How do you grip a surface that is greasy and charged at once? This site on a HIT family hydrolase posed that problem: nonpolar side chains from a strand and a helix lay beside a run of acidic residues, with lysines around the edges. Our binder was an antibody Fv. Every structure and outcome you will meet was computed, and none was measured in an assay.

The target sequence: MDCFGCRLANHMEETNVVFEDEYITCILDIDPLNEGHTLILPKIHYKEPEEIDESTMKAINKASVMISRALKAIYNPDGITIMQNGGIFNDLGHYHMHVFPRYKDDGFGWIEPEKPSIKDLKQVKSRITEGLTKLK

The starting binder: VH: EVKLDETGGGLVQPGRPMKLSCVASGFDFSIYAMNWVRQSPEKGLEWVAQIDPLIFLGETYYSDSVKGRFTISRDDSKSSVYLQMNNLRAEDMGIYYCTSFISNNAYWGQGTLVTVSA VL: DVVMTQTPLSLPVSLGDQASISCRSSQSSPYDKANHLIHWYLQKPGQSPKLLIYKVSERASGVPDRFSGSGSGTDFTLKISRVEAEDLGVYFCSQRRDHARTFGGGTKLEIK

Folding the sequences together gives this model.
């Protein structure tokens, strides 16, 4: 098994598991953004969200909600961040969802690009709507 | 070593209750869902019920054939899962297993026989 | 509503033969493109089921490599490359969908 994410999800690496079932494995991130930072990994090798079967996606979403509730109860944070990266920004090459507590001034946030243009939203809407119609 | 040990089966009259127990050891019971599956000659293997771990609020799920009559529960301090079976019917007869999927393996207890007879 | 159809019901073999057991899952949703939670179990007389294969093709810990699983869509197969006496018993396939599990009717592997 060449994928490190597959090895994490399938007990071929040392991990700190907080939940597991036949669909997913939830582990603590070893380099957490804030304490309690948890990763939700499908056991099947999926890269992008559109590849994920309906039952697995339901399991991922349910786990994200339940872990968020647990983190709120344990850490009493200012908020929870749930995020995922795709494409070249997924450095693991295996789909995973991050769930971690957030605090005012915790140093995490968007780094906004300096892009001056404001696009015509009606034109953007039309382009998106046309694109979605072609996928039907 | 993962072990699951069912008890509580026996002979019961139709319409009467029975409670099954399963004691678990050799793994972190608190993070796994637990299931009951039964086996009969007529219907083969049938999933009966699931209970989630506490992080999932101990949510419970039942097959349609037992919903409203059976109650699954867990006591994490005793590493135990239970099945309260009310209003037992002839079609509930069989061997009842507790089972869980742990570290990419499925573990089943030895089973406990439930006989429903007048 | 998932139904698992398993064939054959009985499979007589000689020791050393290759054996093949089929399991078909009814397809209930066009949006479930991967039935990857297909498992295979062996139940020996007087024992509970033991997992052989999970996720279609992955061998459980301690399972010999003469067992292999394959399949996609609705059709799945368990193969035993050289049957040994310890392989005799009843084989079951299963599918998990959400919380429900559905089992095949079993295939008895027995000596001719």
């Amino acid at each position: 098994m060449d994928c490190f994410g597959c090895r994490l999800a399938n007990h071929m690496e040392e991990t700190n598991v907080v939940f597991e079932d036949e669909y997913i494995t939830c582990i603590l991130d070893i380099d957490p953004l804030n304490e309690g930072h948890t990763l939700i990994l499908p056991k099947i090798h999926y890269k992008e969200p559109e590849e994920i079967d309906e039952s697995t996606m339901k399991a991922i979403n349910k786990a994200s909600v339940m872990i968020s509730r647990a983190l709120k109860a344990i850490y009493n944070p200012d908020g929870i961040t749930i995020m995922q990266n795709g494409g070249i920004f997924n450095d693991l090459g295996h789909y995973h969802m991050h769930v971690f507590p957030r605090y005012k001034d915790d140093g995490f946030g968007w780094i906004e690009p300096e892009k001056p243009s404001i696009k015509d939203l009606k034109q953007v809407k039309s382009r998106i709507t046309e694109g979605l119609t072609k996928l039907k | 070593e993962v072990k699951l040990d069912e008890t509580g089966g026996g002979l019961v009259q139709p319409g009467r209750p029975m409670k099954l127990s399963c004691v678990a050891s050799g793994f972190d019971f608190s993070i796994y869902a637990m299931n009951w599956v039964r086996q009969s000659p007529e219907k083969g293997l049938e999933w009966v019920a699931q209970i989630d771990p506490l992080i999932f609020l101990g949510e419970t799920y039942y097959s349609d054939s037992v919903k409203g009559r059976f109650t699954i529960s867990r006591d994490d301090s005793k590493s135990s899962v239970y099945l309260q079976m009310n209003n037992l019917r002839a079609e509930d007869m069989g061997i009842y297993y507790c089972t869980s999927f742990i570290s990419n393996n499925a573990y089943w207890g030895q089973g406990t026989l439930v006989t429903v007879s007048a | 509503d998932v139904v698992m159809t398993q064939t054959p019901l009985s499979l007589p073999v000689s020791l050393g033969d290759q054996a093949s057991i089929s399991c078909r899952s009814s397809q209930s949703s066009p949006y479930d493109k991967a039935n990857h939670l297909i498992h295979w179990y062996l139940q020996k007389p007087g024992q509970s089921p033991k997992l052989l294969i999970y996720k279609v093709s992955e061998r459980a810990s301690g399972v010999p490599d003469r067992f292999s699983g394959s399949g996609s869509g609705t059709d799945f197969t368990l193969k035993i490359s050289r049957v040994e006496a310890e392989d005799l018993g009843v084989y079951f396939c299963s599918q998990r969908r959400d919380h429900a599990r559905t089992f095949g009717g079993g295939t008895k592997l027995e000596i001719k």

Numbering runs sequentially along each chain, without an antibody scheme. Binder residues carry VH or VL, and all others belong to the target. Each step was compared with the baseline, the best design up to that point.

## Step 1: VH S103D

Bearing VH S103D, the binder was predicted to bind less strongly. This CDR-H3 serine had rested against H11 and hydrogen-bonded to E20 through its backbone. Aspartate kept both contacts but brought a negative charge close to E20, and that repulsion probably did the damage. VL H36 also lost touch with I44.

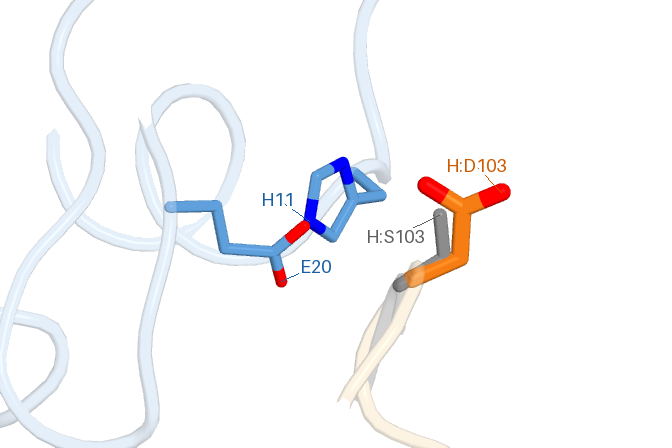
VH S103D beside H11 and E20, with the old side chain gray, the new one orange and target residues blue. Each close-up shows one of several predicted models, with close polar atoms joined by dashes; the discussion ignores those that don't recur across predictions.

## Step 2: VH P53D

The binder bearing VH P53D engaged the target far less tightly in the prediction. The proline, in CDR-H2, had lain against F19, whereas the variant could not be placed reliably. A carboxylate is costly to strip of water, and an aromatic ring presumably offered little in return.

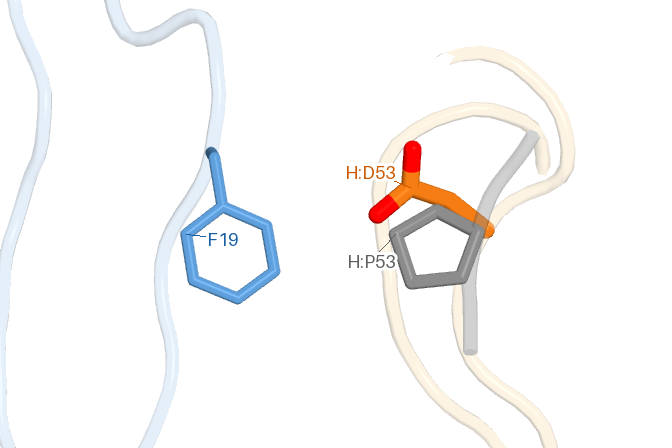
VH P53D near F19, with the variant laid onto the earlier design's pose.

## Step 3: VH Y32L + VH F56W + VL S29G

When these swaps went in, predicted affinity fell steeply, and again no trustworthy complex emerged. VH Y32 had hydrogen-bonded to E20, which a leucine side chain cannot do. VH F56 had nestled among F19, K62, A63 and M66, where tryptophan may have been too bulky. VL S29 had made no lasting contact. We could not single out a culprit, and the starting design remained the baseline.

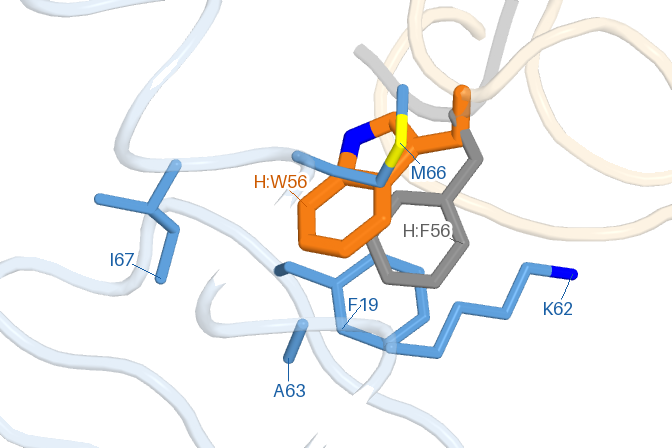
VH F56W with F19, K62, A63, M66 and I67.

## Step 4: VH A33N

With VH A33N, the binder was predicted to bind more strongly, and it became the baseline. The CDR-H1 alanine had made no steady contact, and asparagine only grazed D21. Elsewhere, VL D32 settled against D53, while VL H39 lost its hydrogen bond to E22. An amide is a reasonable neighbor for an acid, but these contacts did not really explain the gain.

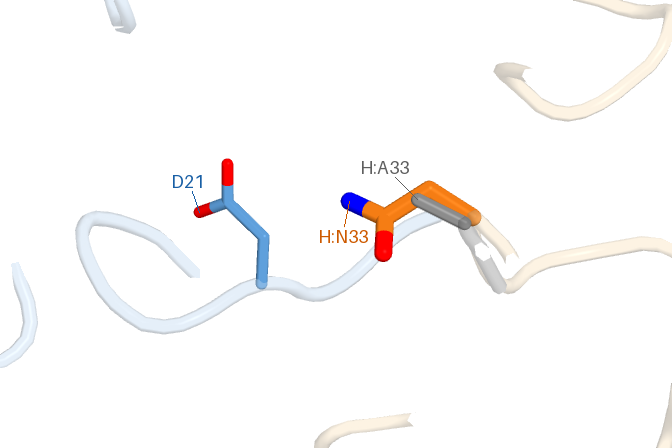
VH A33N beside D21.

## Step 5: VH N104R

The binder bearing VH N104R was expected to hold the target less tightly than the baseline did. In CDR-H3, the asparagine side chain had hydrogen-bonded to N10 and K43. Arginine gave that up and simply leaned on N10 and M12. Its side chain donates hydrogen bonds but cannot accept them, so it was probably a poor partner for a lysine. VH F101 also left D21, and bonds gained from VH I31 to E20 and from VL H39 to E22 did not compensate.

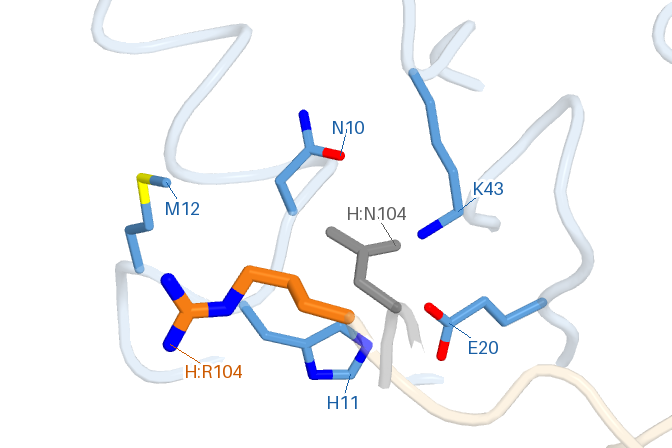
VH N104R with N10, H11, M12, E20 and K43.

## Step 6: VH I55L

When we put VH I55L into the binder, computed affinity rose, and the swap was carried forward. The CDR-H2 isoleucine had touched A70, but leucine reached F19, M66 and I67 instead. These side chains are isomers, so this was likely a matter of shape: branching farther from the backbone seemed to fit the nonpolar patch better.

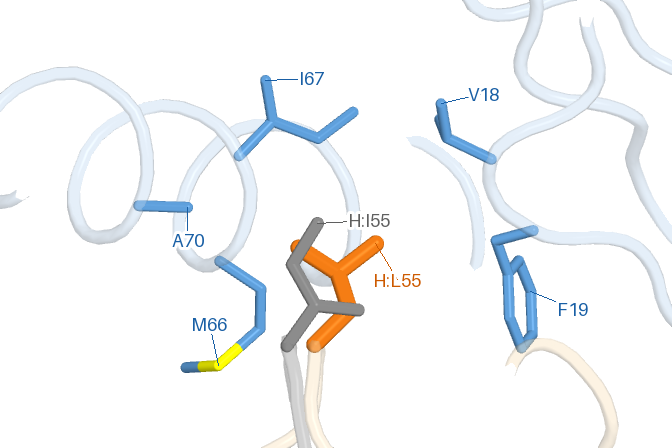
VH I55L among V18, F19, M66, I67 and A70.

## Step 7: VL R96L

Bearing VL R96L, the binder kept about the same predicted strength, so the baseline stood. This CDR-L3 arginine had formed salt bridges with D21 and E22 while lying against E22 and Y23. Leucine preserved only the packing. Perhaps the bridges barely repaid the cost of shedding water, especially with VL R101 already paired with E22.

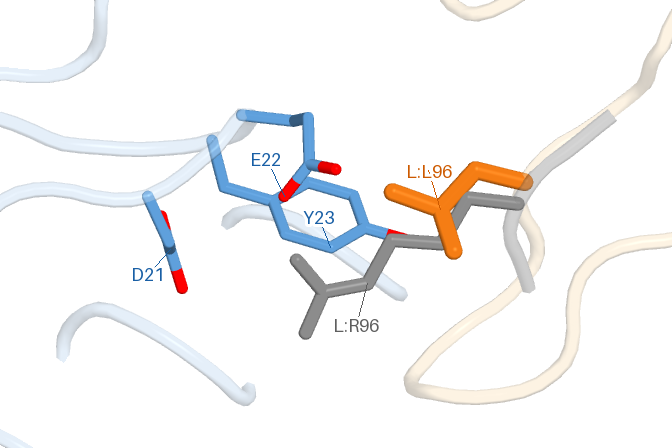
VL R96L beside D21, E22 and Y23.

## Step 8: VH S30N + VH L54V + VH S103A

This variant engaged the target about as tightly as the baseline in the model, and was not kept. VH positions 30 and 54 had no steady contact before or after. VH A103 retained the serine's contact with H11 and its backbone bond to E20, suggesting that the hydroxyl was dispensable. A new hydrogen bond from VL D98 to S55 brought no net benefit.

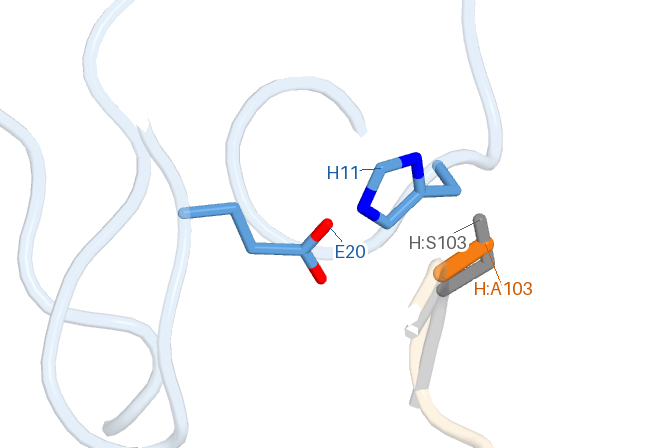
VH S103A with H11 and E20.

## Step 9: VH G58Y + VH S103A + VL Y31D

With these swaps, predicted affinity rose, and all three entered the baseline. Neither VH 58, in CDR-H2, nor VL 31, in CDR-L1, held a steady contact in either form, and VH A103 again behaved like the serine. The contacts left the gain unexplained. Loop shape or overall charge may have mattered, but no single swap could claim the credit.

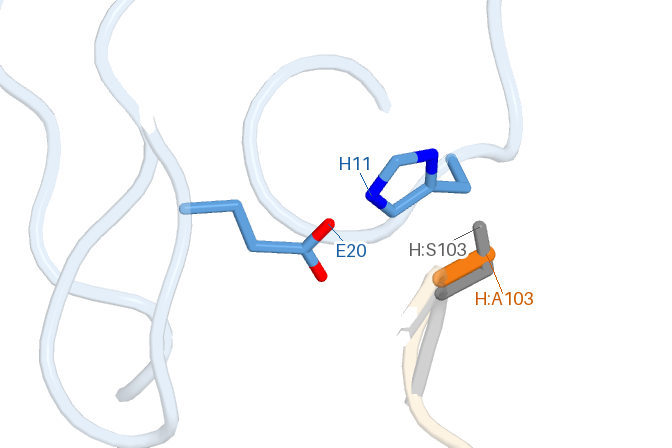
VH S103A next to H11 and E20.

## Step 10: VL E58L

Bearing VL E58L, the binder was computed to bind with roughly unchanged strength. The CDR-L2 glutamate had only brushed M1, and leucine found no regular partner, while VL R96 stopped packing against E22. This position seemed too peripheral to matter much, and the glutamate stayed.

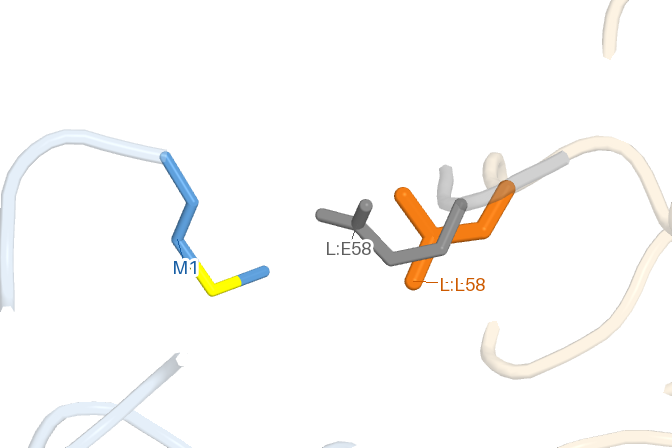
VL E58L near M1.

## Step 11: VH P53I

The binder bearing VH P53I matched the baseline, more or less, in predicted binding. Isoleucine lay against F19 just as proline had. VH N33 gained contact with that ring, and VH L55 lost it. Set beside the aspartate of step 2, this suggested that nonpolar character mattered more here than proline's rigidity. The proline was retained.

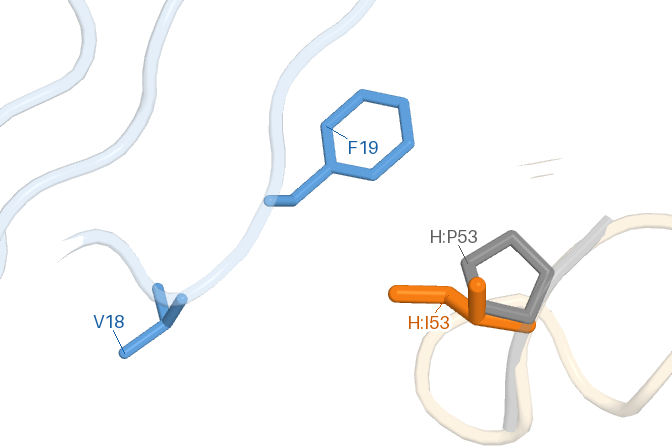
VH P53I with V18 and F19.

## Step 12: VH D28E

When VH D28E went in, expected affinity held about level, leaving the baseline in place. The CDR-H1 aspartate had no steady partner, and the longer glutamate just skimmed V17. VL K33 also met E51. Extra reach with the same charge apparently bought little at this edge.

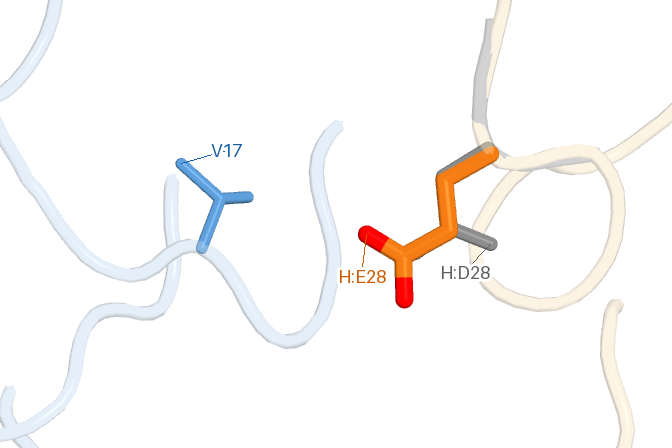
VH D28E near V17.

## Step 13: VH E59W + VL K55Y + VL D98N

Carrying these swaps, the binder was predicted to bind less strongly. VH E59 had formed a salt bridge with K62, whereas tryptophan made no lasting contact. VL N98 kept the backbone bond to Y23 but lacked the aspartate's bridge to K58. At VL 55, tyrosine still lay against K43, but traded the lysine's hydrogen bonds to N10 and the K43 backbone for one to the E22 backbone. Losing the partners of the helix lysines was a plausible cause, though no swap was tested alone.

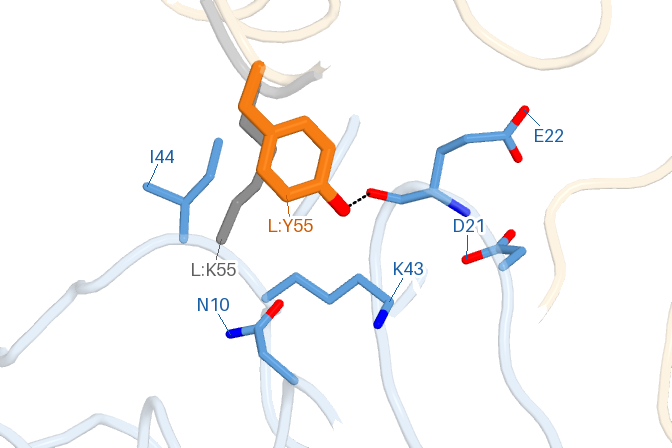
VL K55Y with N10, D21, E22, K43 and I44.

## Step 14: VH F101R + VL R96H + VL R101H

This variant engaged the target less tightly than the baseline in the prediction. VH F101 had covered D21 and E22, and arginine there formed a salt bridge with E22. Meanwhile the histidines, shorter and mostly neutral, lost the light chain's bridges to the acidic loop, and only VL H96 still touched E22. VL H39 regained its bond to E22, but VH A103 lost its backbone bond to E20, and VH N104 lost bonds to N10 and K43. Since step 7 had tolerated losing the VL R96 bridges, I would suspect the wider disruption.

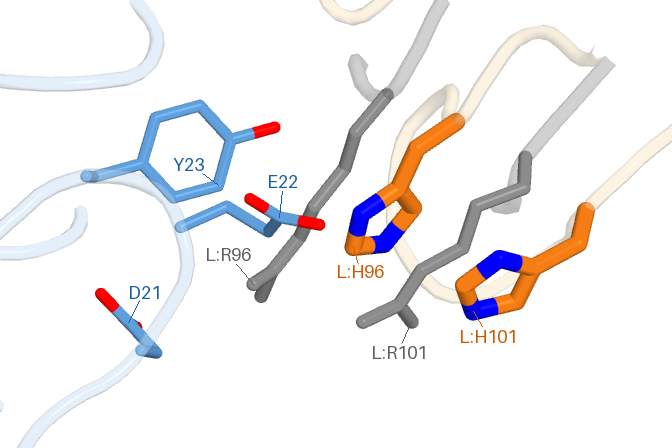
VL R96H + VL R101H with D21, E22 and Y23.

## Step 15: VL L37M

When we put VL L37M into the binder, modelled affinity held about steady, and the swap was not adopted. In CDR-L1, methionine rested against E22 and Y23 as leucine had. Either nonpolar side chain seemed able to cover this spot.

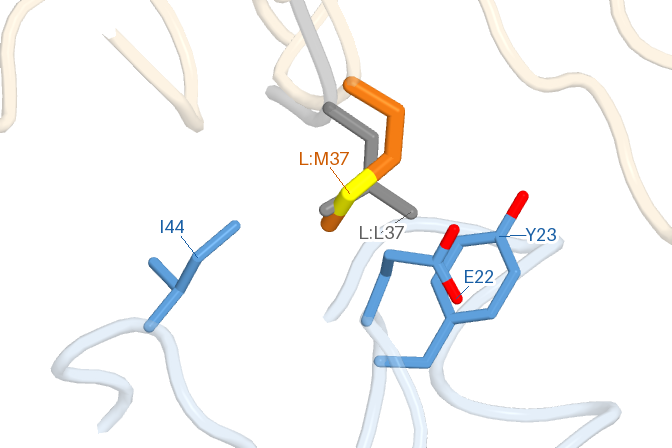
VL L37M with E22, Y23 and I44.

## What the target wanted

The best design came from step 9 and carried VH A33N + VH I55L + VH G58Y + VH S103A + VL Y31D. Its interface was modelled with confidence, and its predicted binding was far better than the starting design's.

Its sequence: VH: EVKLDETGGGLVQPGRPMKLSCVASGFDFSIYNMNWVRQSPEKGLEWVAQIDPLLFLYETYYSDSVKGRFTISRDDSKSSVYLQMNNLRAEDMGIYYCTSFIANNAYWGQGTLVTVSA VL: DVVMTQTPLSLPVSLGDQASISCRSSQSSPDDKANHLIHWYLQKPGQSPKLLIYKVSERASGVPDRFSGSGSGTDFTLKISRVEAEDLGVYFCSQRRDHARTFGGGTKLEIK

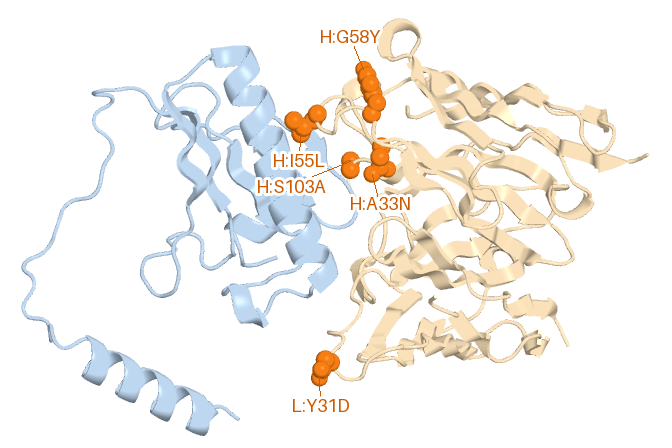
The final complex, with the target pale blue, the binder pale orange and side chains that differ from the start as orange spheres.

So what did the predictions favor? Over F19, M66 and I67, they favored well-fitted nonpolar side chains: proline or isoleucine at VH 53, leucine at VH 55, and the phenylalanine retained at VH 56. Around E20, the best design kept the hydrogen bond from VH Y32 and a small, uncharged residue at VH 103. Asparagine was preferred at VH 104, facing N10 and K43, and less explicably at VH 33.

The loop from D21 to Y23 was covered by VH F101 and VL L37 and met by VL R96 and VL R101, although leucine served about as well at VL 96. VH E59 and VL D98 paired with K62 and K58, and VL K55 bonded to N10. Evidence for keeping those charges and VL R101 came only from combined swaps.

The predictions argued against an acid facing F19 or crowding E20, against arginine at VH 104, and against dismantling several polar contacts at once.